# Substitutions in a minibinder against a Rap1a immunity protein

The target was a Rap1a immunity protein domain-containing protein from Agrobacterium vitis.

Target sequence: MRLFFFVVLTALTGTPASALTSAELLQSDQNYARGYLWGALNSYLLLVSPEANGDNEKARASRLKCLQNAKINDRIFHQAVIGYINLNPRALTEDAVGPMIRTLIEICER

Starting minibinder: MFTEKQREKVREVWRQAFRKFKKKYGLEALKKVKKEMEKIYSENVDEMSQAMKEAYEIGLEAVKEVENE

Folding the sequences together gives this model.
């Protein structure tokens, strides 16, 4: 069911009218791209179940602690996401939130 | 600084996330998220870049807006 949760979250955040694709993110000015990704990251990490007992909620809490301990800021996170997209060009047409989450997993779970 | 169009895109990301959260978990859970955001902002604002500050402030505006819907 973990894969199912990822699909649901990606779909909910990836509406075409309001979301940036990875390609659009790459073409955005850096200040905006950094802010957009920081907002999306924080909305993802802060919106945990009040019951916080599910595997998803534990993973989000672990990822939040990872970023805090590593002192990863918006500039570094933006560069990491760009690097992921450059190494994974299939991601160019995806909602940028998907590659963002996968980048977070790469940083914090390996 | 974000343009007004850019601000609205960031706001809509937050707004949609808060609306889904409020619908699924209720108003009291959203109020707890709001308080956590305020705490994070007050504790970290001096270390935030302008992009971080602006995106986070838009989030604080959006949570208050959704709280009152």

Every structure and outcome described here was a computed prediction, and none was measured in the laboratory.

## Round 1: Y25L

Y25, in the binder's first helix, lay against target S49 and P50. Changing it to leucine was expected to enhance affinity greatly, and the variant became the running best.

L25 made no lasting contact with the target, while binder K9 gained one with target Y36. Removing the bulky ring may have let the helix settle better.

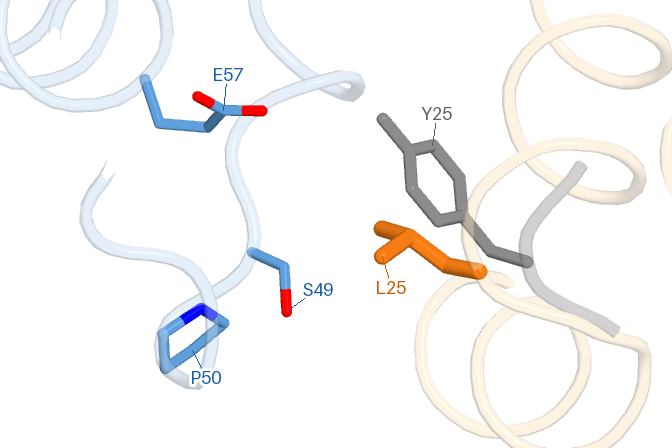
Y25L near target S49, P50 and E57, with the old side chain gray, the new one orange and target residues blue. Throughout, dashed lines are the polar contacts of just the one model drawn; a bond that most other predictions lack is treated as absent in the text.

## Round 2: M52Q

M52, in the binder's third helix, rested on target W38 and D74. Glutamine here was predicted to be severely damaging, and it was dropped.

The variant could not be placed reliably on the target. In this version of the binder, methionine's nonpolar contact with the tryptophan may have been hard to spare.

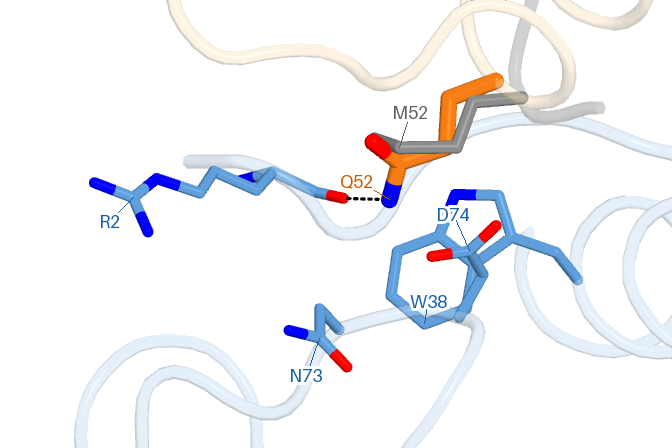
M52Q with target R2, W38, N73 and D74.

## Round 3: A51R

Next door, binder A51 touched target N31 and R34. Arginine in its place was expected to hurt badly, so the alanine stayed.

No convincing complex emerged. A long side chain probably lacked room here, and its positive charge may also have been unwelcome beside target R34.

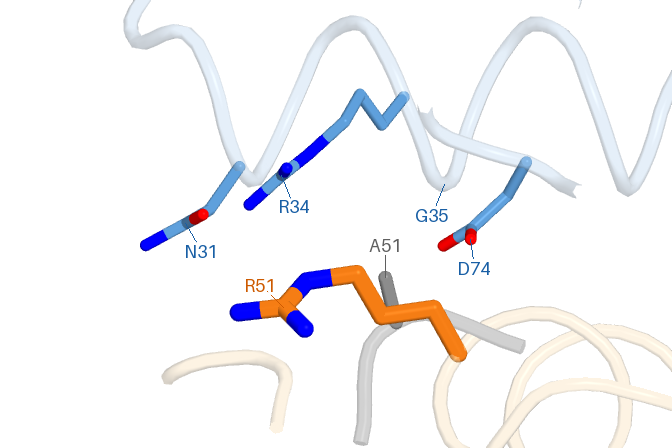
A51R with target N31, R34, G35 and D74.

## Round 4: F21H/L25K

Both substitutions fell in the first helix, where binder F21 leaned on target L47 and L25 had no regular partner. The pair was predicted to be advantageous and entered the running best.

H21 kept the contact with L47, and K25 reached target E51. Polar side chains may have suited this edge of the interface, with lysine complementing the acidic glutamate, but neither substitution could be credited alone.

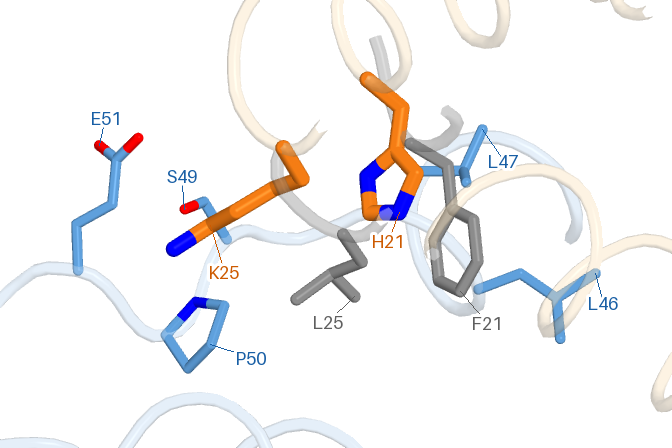
F21H/L25K with target L46, L47, S49, P50 and E51.

## Round 5: Q6A/E8P/K9E

Near the start of the first helix, binder Q6 hydrogen-bonded to target D29 and touched Y32. Binder E8 had no stable contact, while K9 hydrogen-bonded to target S18, including its backbone, and lay against Y36. The three substitutions were expected to reduce affinity sharply and were discarded.

The binding arrangement became uncertain. Alanine offered no side-chain hydrogen bond, proline tends to disrupt helices, and glutamate could not replace lysine as a hydrogen-bond donor. Any of these might have contributed.

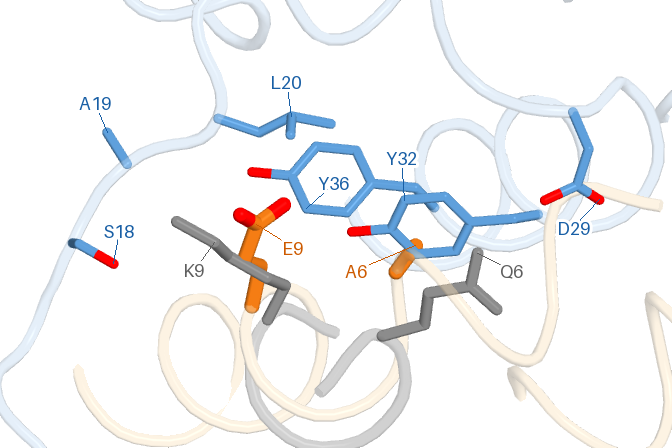
K9E and Q6A, laid onto the earlier design's pose, with target S18, A19, L20, D29, Y32 and Y36.

## Round 6: Q6E

Here only binder Q6 changed, the residue bonded to target D29 and resting on Y32. Glutamate was predicted to be tolerated, with little difference either way, and the running best stood.

E6 still met Y32, but the hydrogen bond gave way to two neighboring negative charges. Binder V10 gained contact with target Y32, and binder F2 lost target N31. The bond to D29 was apparently dispensable.

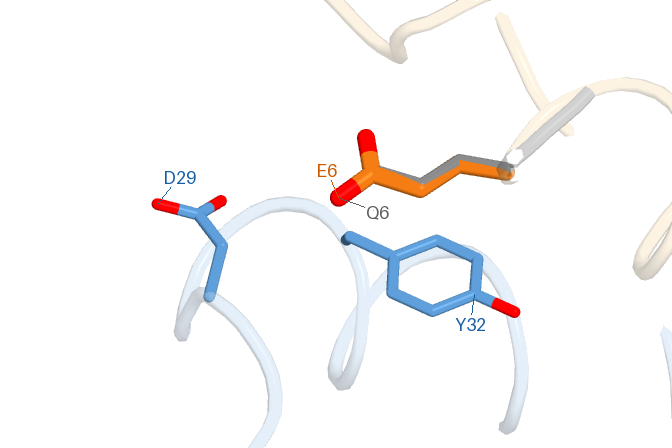
Q6E with target D29 and Y32.

## Round 7: A17G/V33F/E36Q

Binder A17, in the first helix, sat against target L47. In the second helix, V33 grazed target L46 and L47, while E36 touched L46 and formed a salt bridge with target R60. This combination was expected to hurt considerably and was set aside.

The G17 backbone hydrogen-bonded to target S43 and F33 met L46, but Q36 fell out of contact. Binder V10 picked up target Y32, while F2 lost target G35. Losing the salt bridge was a plausible cost, as was putting flexible glycine in a helix.

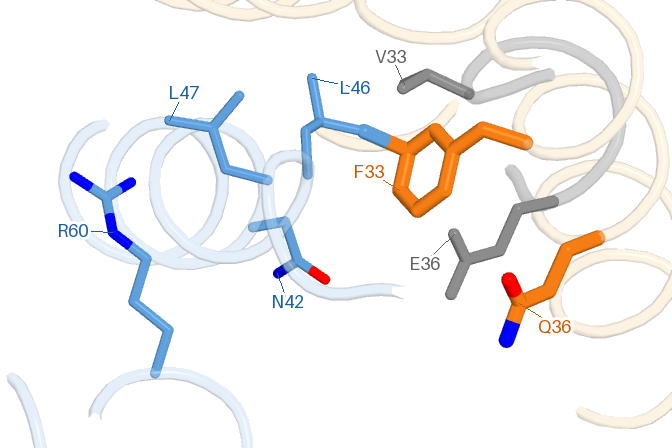
V33F and E36Q with target N42, L46, L47 and R60.

## Round 8: Y56F

Y56, in the binder's third helix, only brushed target N42 and L46. Phenylalanine was expected to leave affinity essentially unchanged, and it was not adopted.

F56 brushed the same residues, suggesting that the hydroxyl contributed little in this setting.

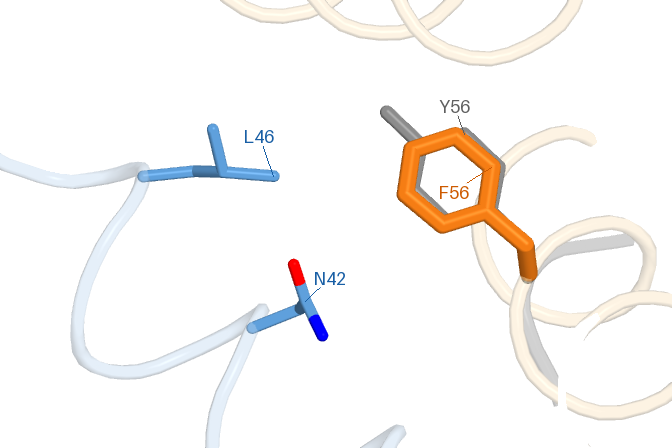
Y56F with target N42 and L46.

## Round 9: Q6E/F18A/M52Q

Binder Q6 was bonded to target D29 and touched Y32, F18 made only glancing contact with target L47, and M52 lay on target W38 and D74. Together, the substitutions were expected to enhance affinity, and all three joined the running best.

E6 sat by Y32 and the similarly charged D29, A18 still skimmed L47, and Q52 kept methionine's partners. Elsewhere, binder W14 traded target L46 for L47, A17 reached target S43, and H21 hydrogen-bonded to the L47 backbone, while binder A51 lost target R34.

Removing the ring at position 18 may have let the first helix sit more snugly, although F18A was never tried alone. M52Q had fared badly in round 2, so its effect seemed to depend on the rest of the binder.

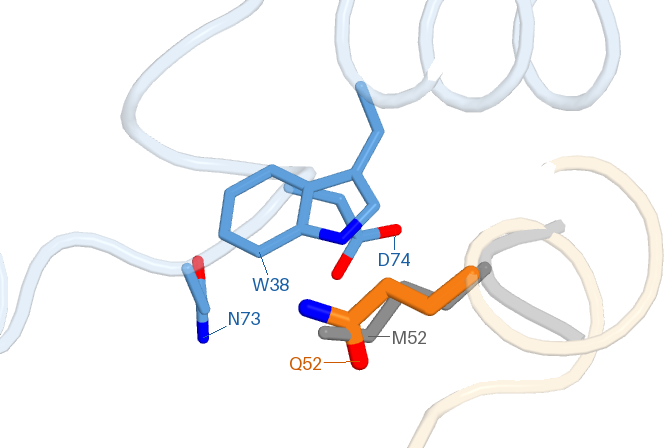
M52Q with target W38, N73 and D74.

## Round 10: A17I/K24M/A55K

Binder A17 nestled against target S43 and L47, K24 touched target N53, and A55, in the third helix, faced target G35. Replacing all three was predicted to be highly damaging, and the running best was kept.

The binder no longer found a dependable position. Both alanines lay close to the target, so larger side chains may have pushed the surfaces apart. The part played by K24M could not be separated.

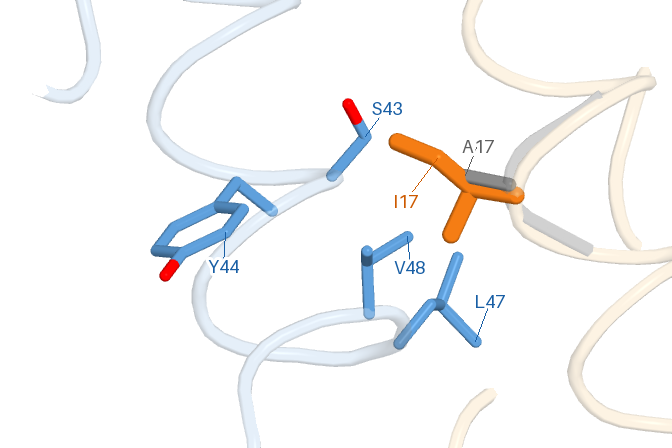
A17I, laid onto the earlier design's pose, with target S43, Y44, L47 and V48.

## Round 11: E36M

Binder E36 formed the salt bridge to target R60. Methionine here was expected to reduce affinity greatly and was rejected.

No trustworthy complex was obtained. Methionine offers similar length without the charge, so this single substitution pointed to the importance of pairing with the arginine.

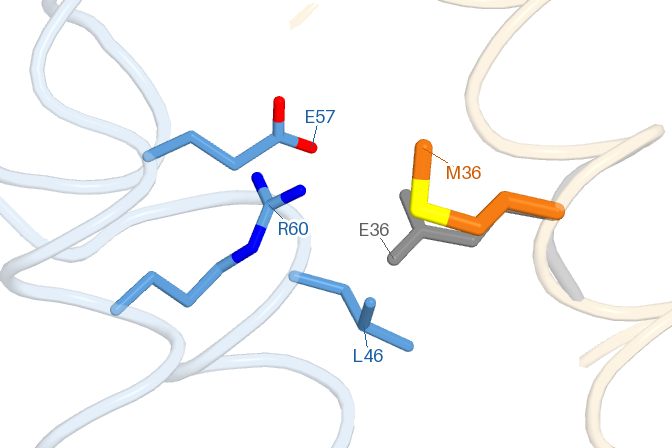
E36M, laid onto the earlier design's pose, with target L46, E57 and R60.

## Round 12: V10L/H21R/L30F

Binder V10 rested on target Y36. H21 touched target L47 and hydrogen-bonded to its backbone and to target N53, while L30, in the second helix, just reached L47. The set was expected to hurt substantially and went no further.

The binder shifted, and none of the new residues held a contact. Binder K9 lost target S18 and Y36, and A17 lost target S43. Three larger side chains may have spoiled the fit, with no clear single culprit.

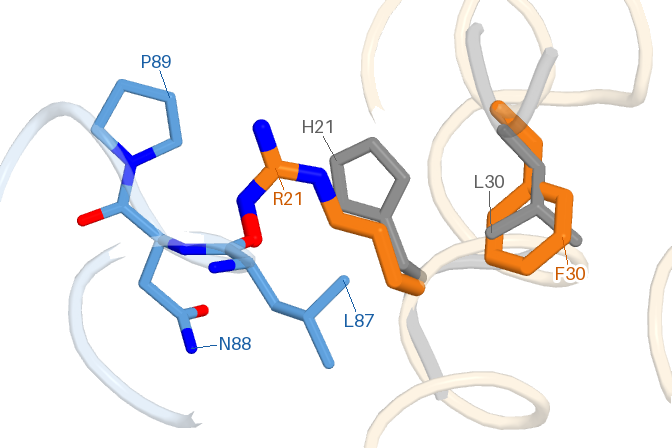
H21R and L30F, with the old binder laid onto the new pose, near target L87, N88 and P89.

## Round 13: V10K

Binder V10, lying against target Y36, was then changed on its own. Lysine was predicted to be very damaging, so valine remained.

The binder took up a different position, with K10 only skirting target A19, T21 and D95. A compact nonpolar side chain probably suited the tyrosine ring better than a long, charged one.

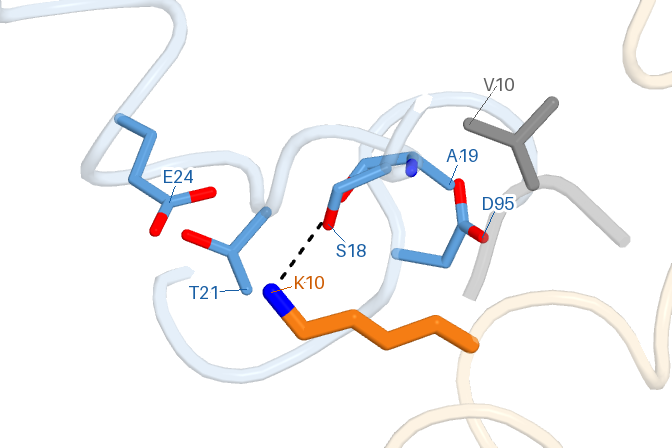
V10K, with the old binder laid onto the new pose, near target S18, A19, T21, E24 and D95.

## Round 14: E6L/V33F

Binder E6 touched target Y32 near the acidic D29, and V33 lay against target L47. A steep reduction in affinity was expected from this pair, and neither was kept.

The modelled placement was unreliable, even though leucine removed the charge repulsion. V33F had now appeared in two unfavorable combinations, hinting at crowding near L47, but the loss of a polar residue at position 6 could also have mattered.

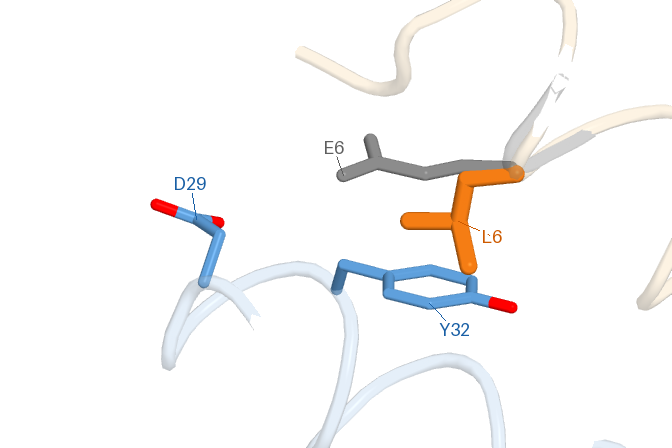
E6L, laid onto the earlier design's pose, with target D29 and Y32.

## Round 15: E36Y

Binder E36, the salt-bridge partner of target R60, was replaced by tyrosine. This was expected to hurt severely, and the running best did not change.

No well-defined complex resulted. An aromatic ring can stack against arginine, but here it apparently could not stand in for a negative charge, consistent with the glutamine and methionine variants.

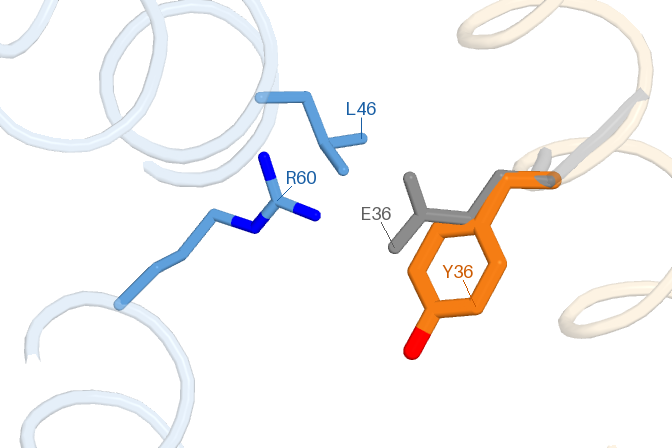
E36Y, laid onto the earlier design's pose, with target L46 and R60.

## Round 16: Y56F

In the running best, binder Y56 now rested against target N42. Removing its hydroxyl was predicted to be strongly damaging, so tyrosine was retained.

The variant could not be positioned with confidence, although the same substitution had been neutral in round 8. The firmer contact with N42 might have made the hydroxyl matter, but the contacts did not fully explain so large a difference.

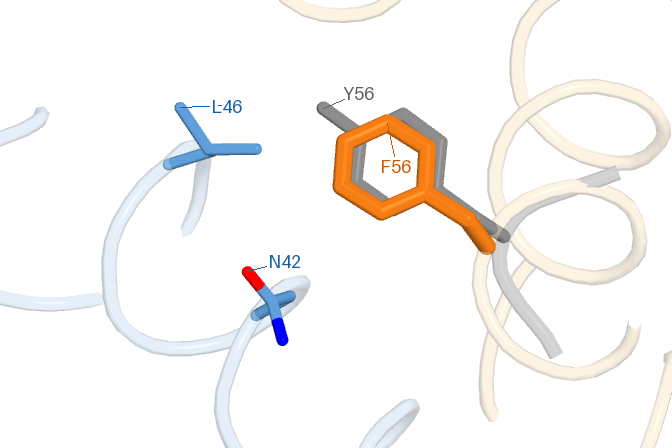
Y56F, laid onto the earlier design's pose, with target N42 and L46.

## Round 17: W14N/A18G/E36Q

Binder W14 spread across target G39, N42, S43 and L47. A18 lightly touched L47, and E36 paired with target R60. These substitutions were expected to reduce affinity drastically and were not carried forward.

A credible binding arrangement was lacking. Asparagine could not cover the tryptophan's broad footprint, glycine may have loosened the helix, and glutamine removed the charge facing R60. Their individual shares remained unknown.

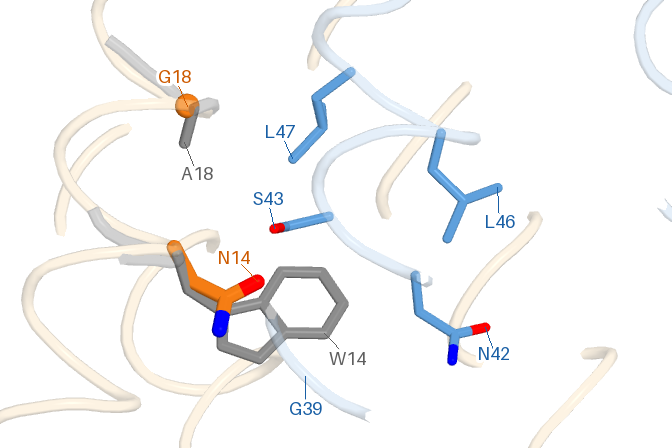
W14N and A18G, laid onto the earlier design's pose, with target G39, N42, S43, L46 and L47.

## Round 18: E6Q/A51I

Binder E6 lay against target Y32 and close to D29, while A51 made faint contact with target N31, R34, G35 and D74. The pair was expected to hurt, more moderately than the preceding variants, and the running best held.

Q6 kept Y32 without regaining its bond to D29, and I51 pressed against N31 and R34. Binder W14 gained target L46, and Q52 hydrogen-bonded to target D74, so added contacts did not guarantee a better design. Since glutamine and glutamate had been interchangeable in round 6, bulk at position 51 was the likelier cause, as with A51R.

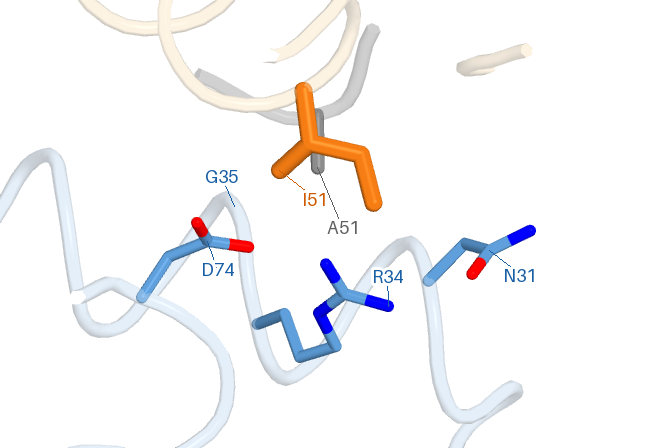
A51I with target N31, R34, G35 and D74.

## The overall best design

The best design came from round 9 and differed from the start by Q6E/F18A/F21H/Y25K/M52Q. Its interface was modelled with confidence, and it was expected to bind far better than the starting design.

Final sequence: MFTEKEREKVREVWRQAARKHKKKKGLEALKKVKKEMEKIYSENVDEMSQAQKEAYEIGLEAVKEVENE

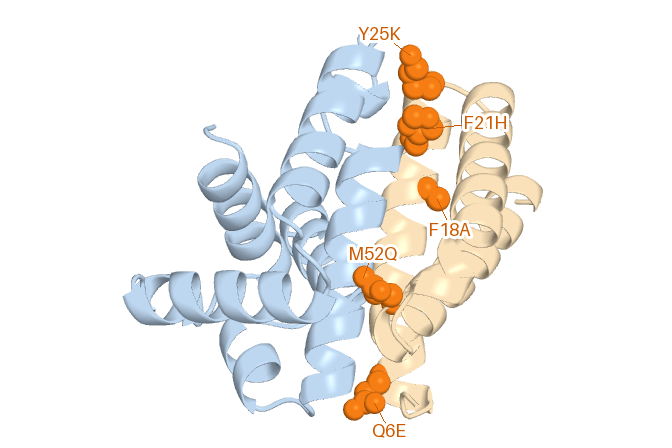
The whole final complex, with the target pale blue, the binder pale orange and side chains that differ from the start as orange spheres.

## What this target wants from a binder

The predictions favored a first helix fitted closely against the target. Binder F2 lay over target Y32 and G35, the compact nonpolar V10 and V13 met target Y36, and the broad ring of W14 covered target G39, N42, S43 and L47. In the second helix, V33 and M37 supplied nonpolar partners for target L47 and L46.

Around this core, the predictions favored polar side chains. The clearest case was a negative charge at binder position 36, facing target R60. Binder K9 hydrogen-bonded to target S18, H21 to target L47 and N53, K25 to the N53 backbone, and S49 to target D74. Position 6 accepted either glutamine or glutamate.

Small residues appeared preferable at binder positions 17, 51 and 55, though only position 51 was tested alone. The predictions argued against removing the charge at 36, putting lysine at 10, restoring tyrosine at 25, or crowding target L47. Glutamine at 52 and phenylalanine at 56 each fared very differently in different versions of the binder, so such substitutions needed a fresh prediction whenever the surrounding sequence changed.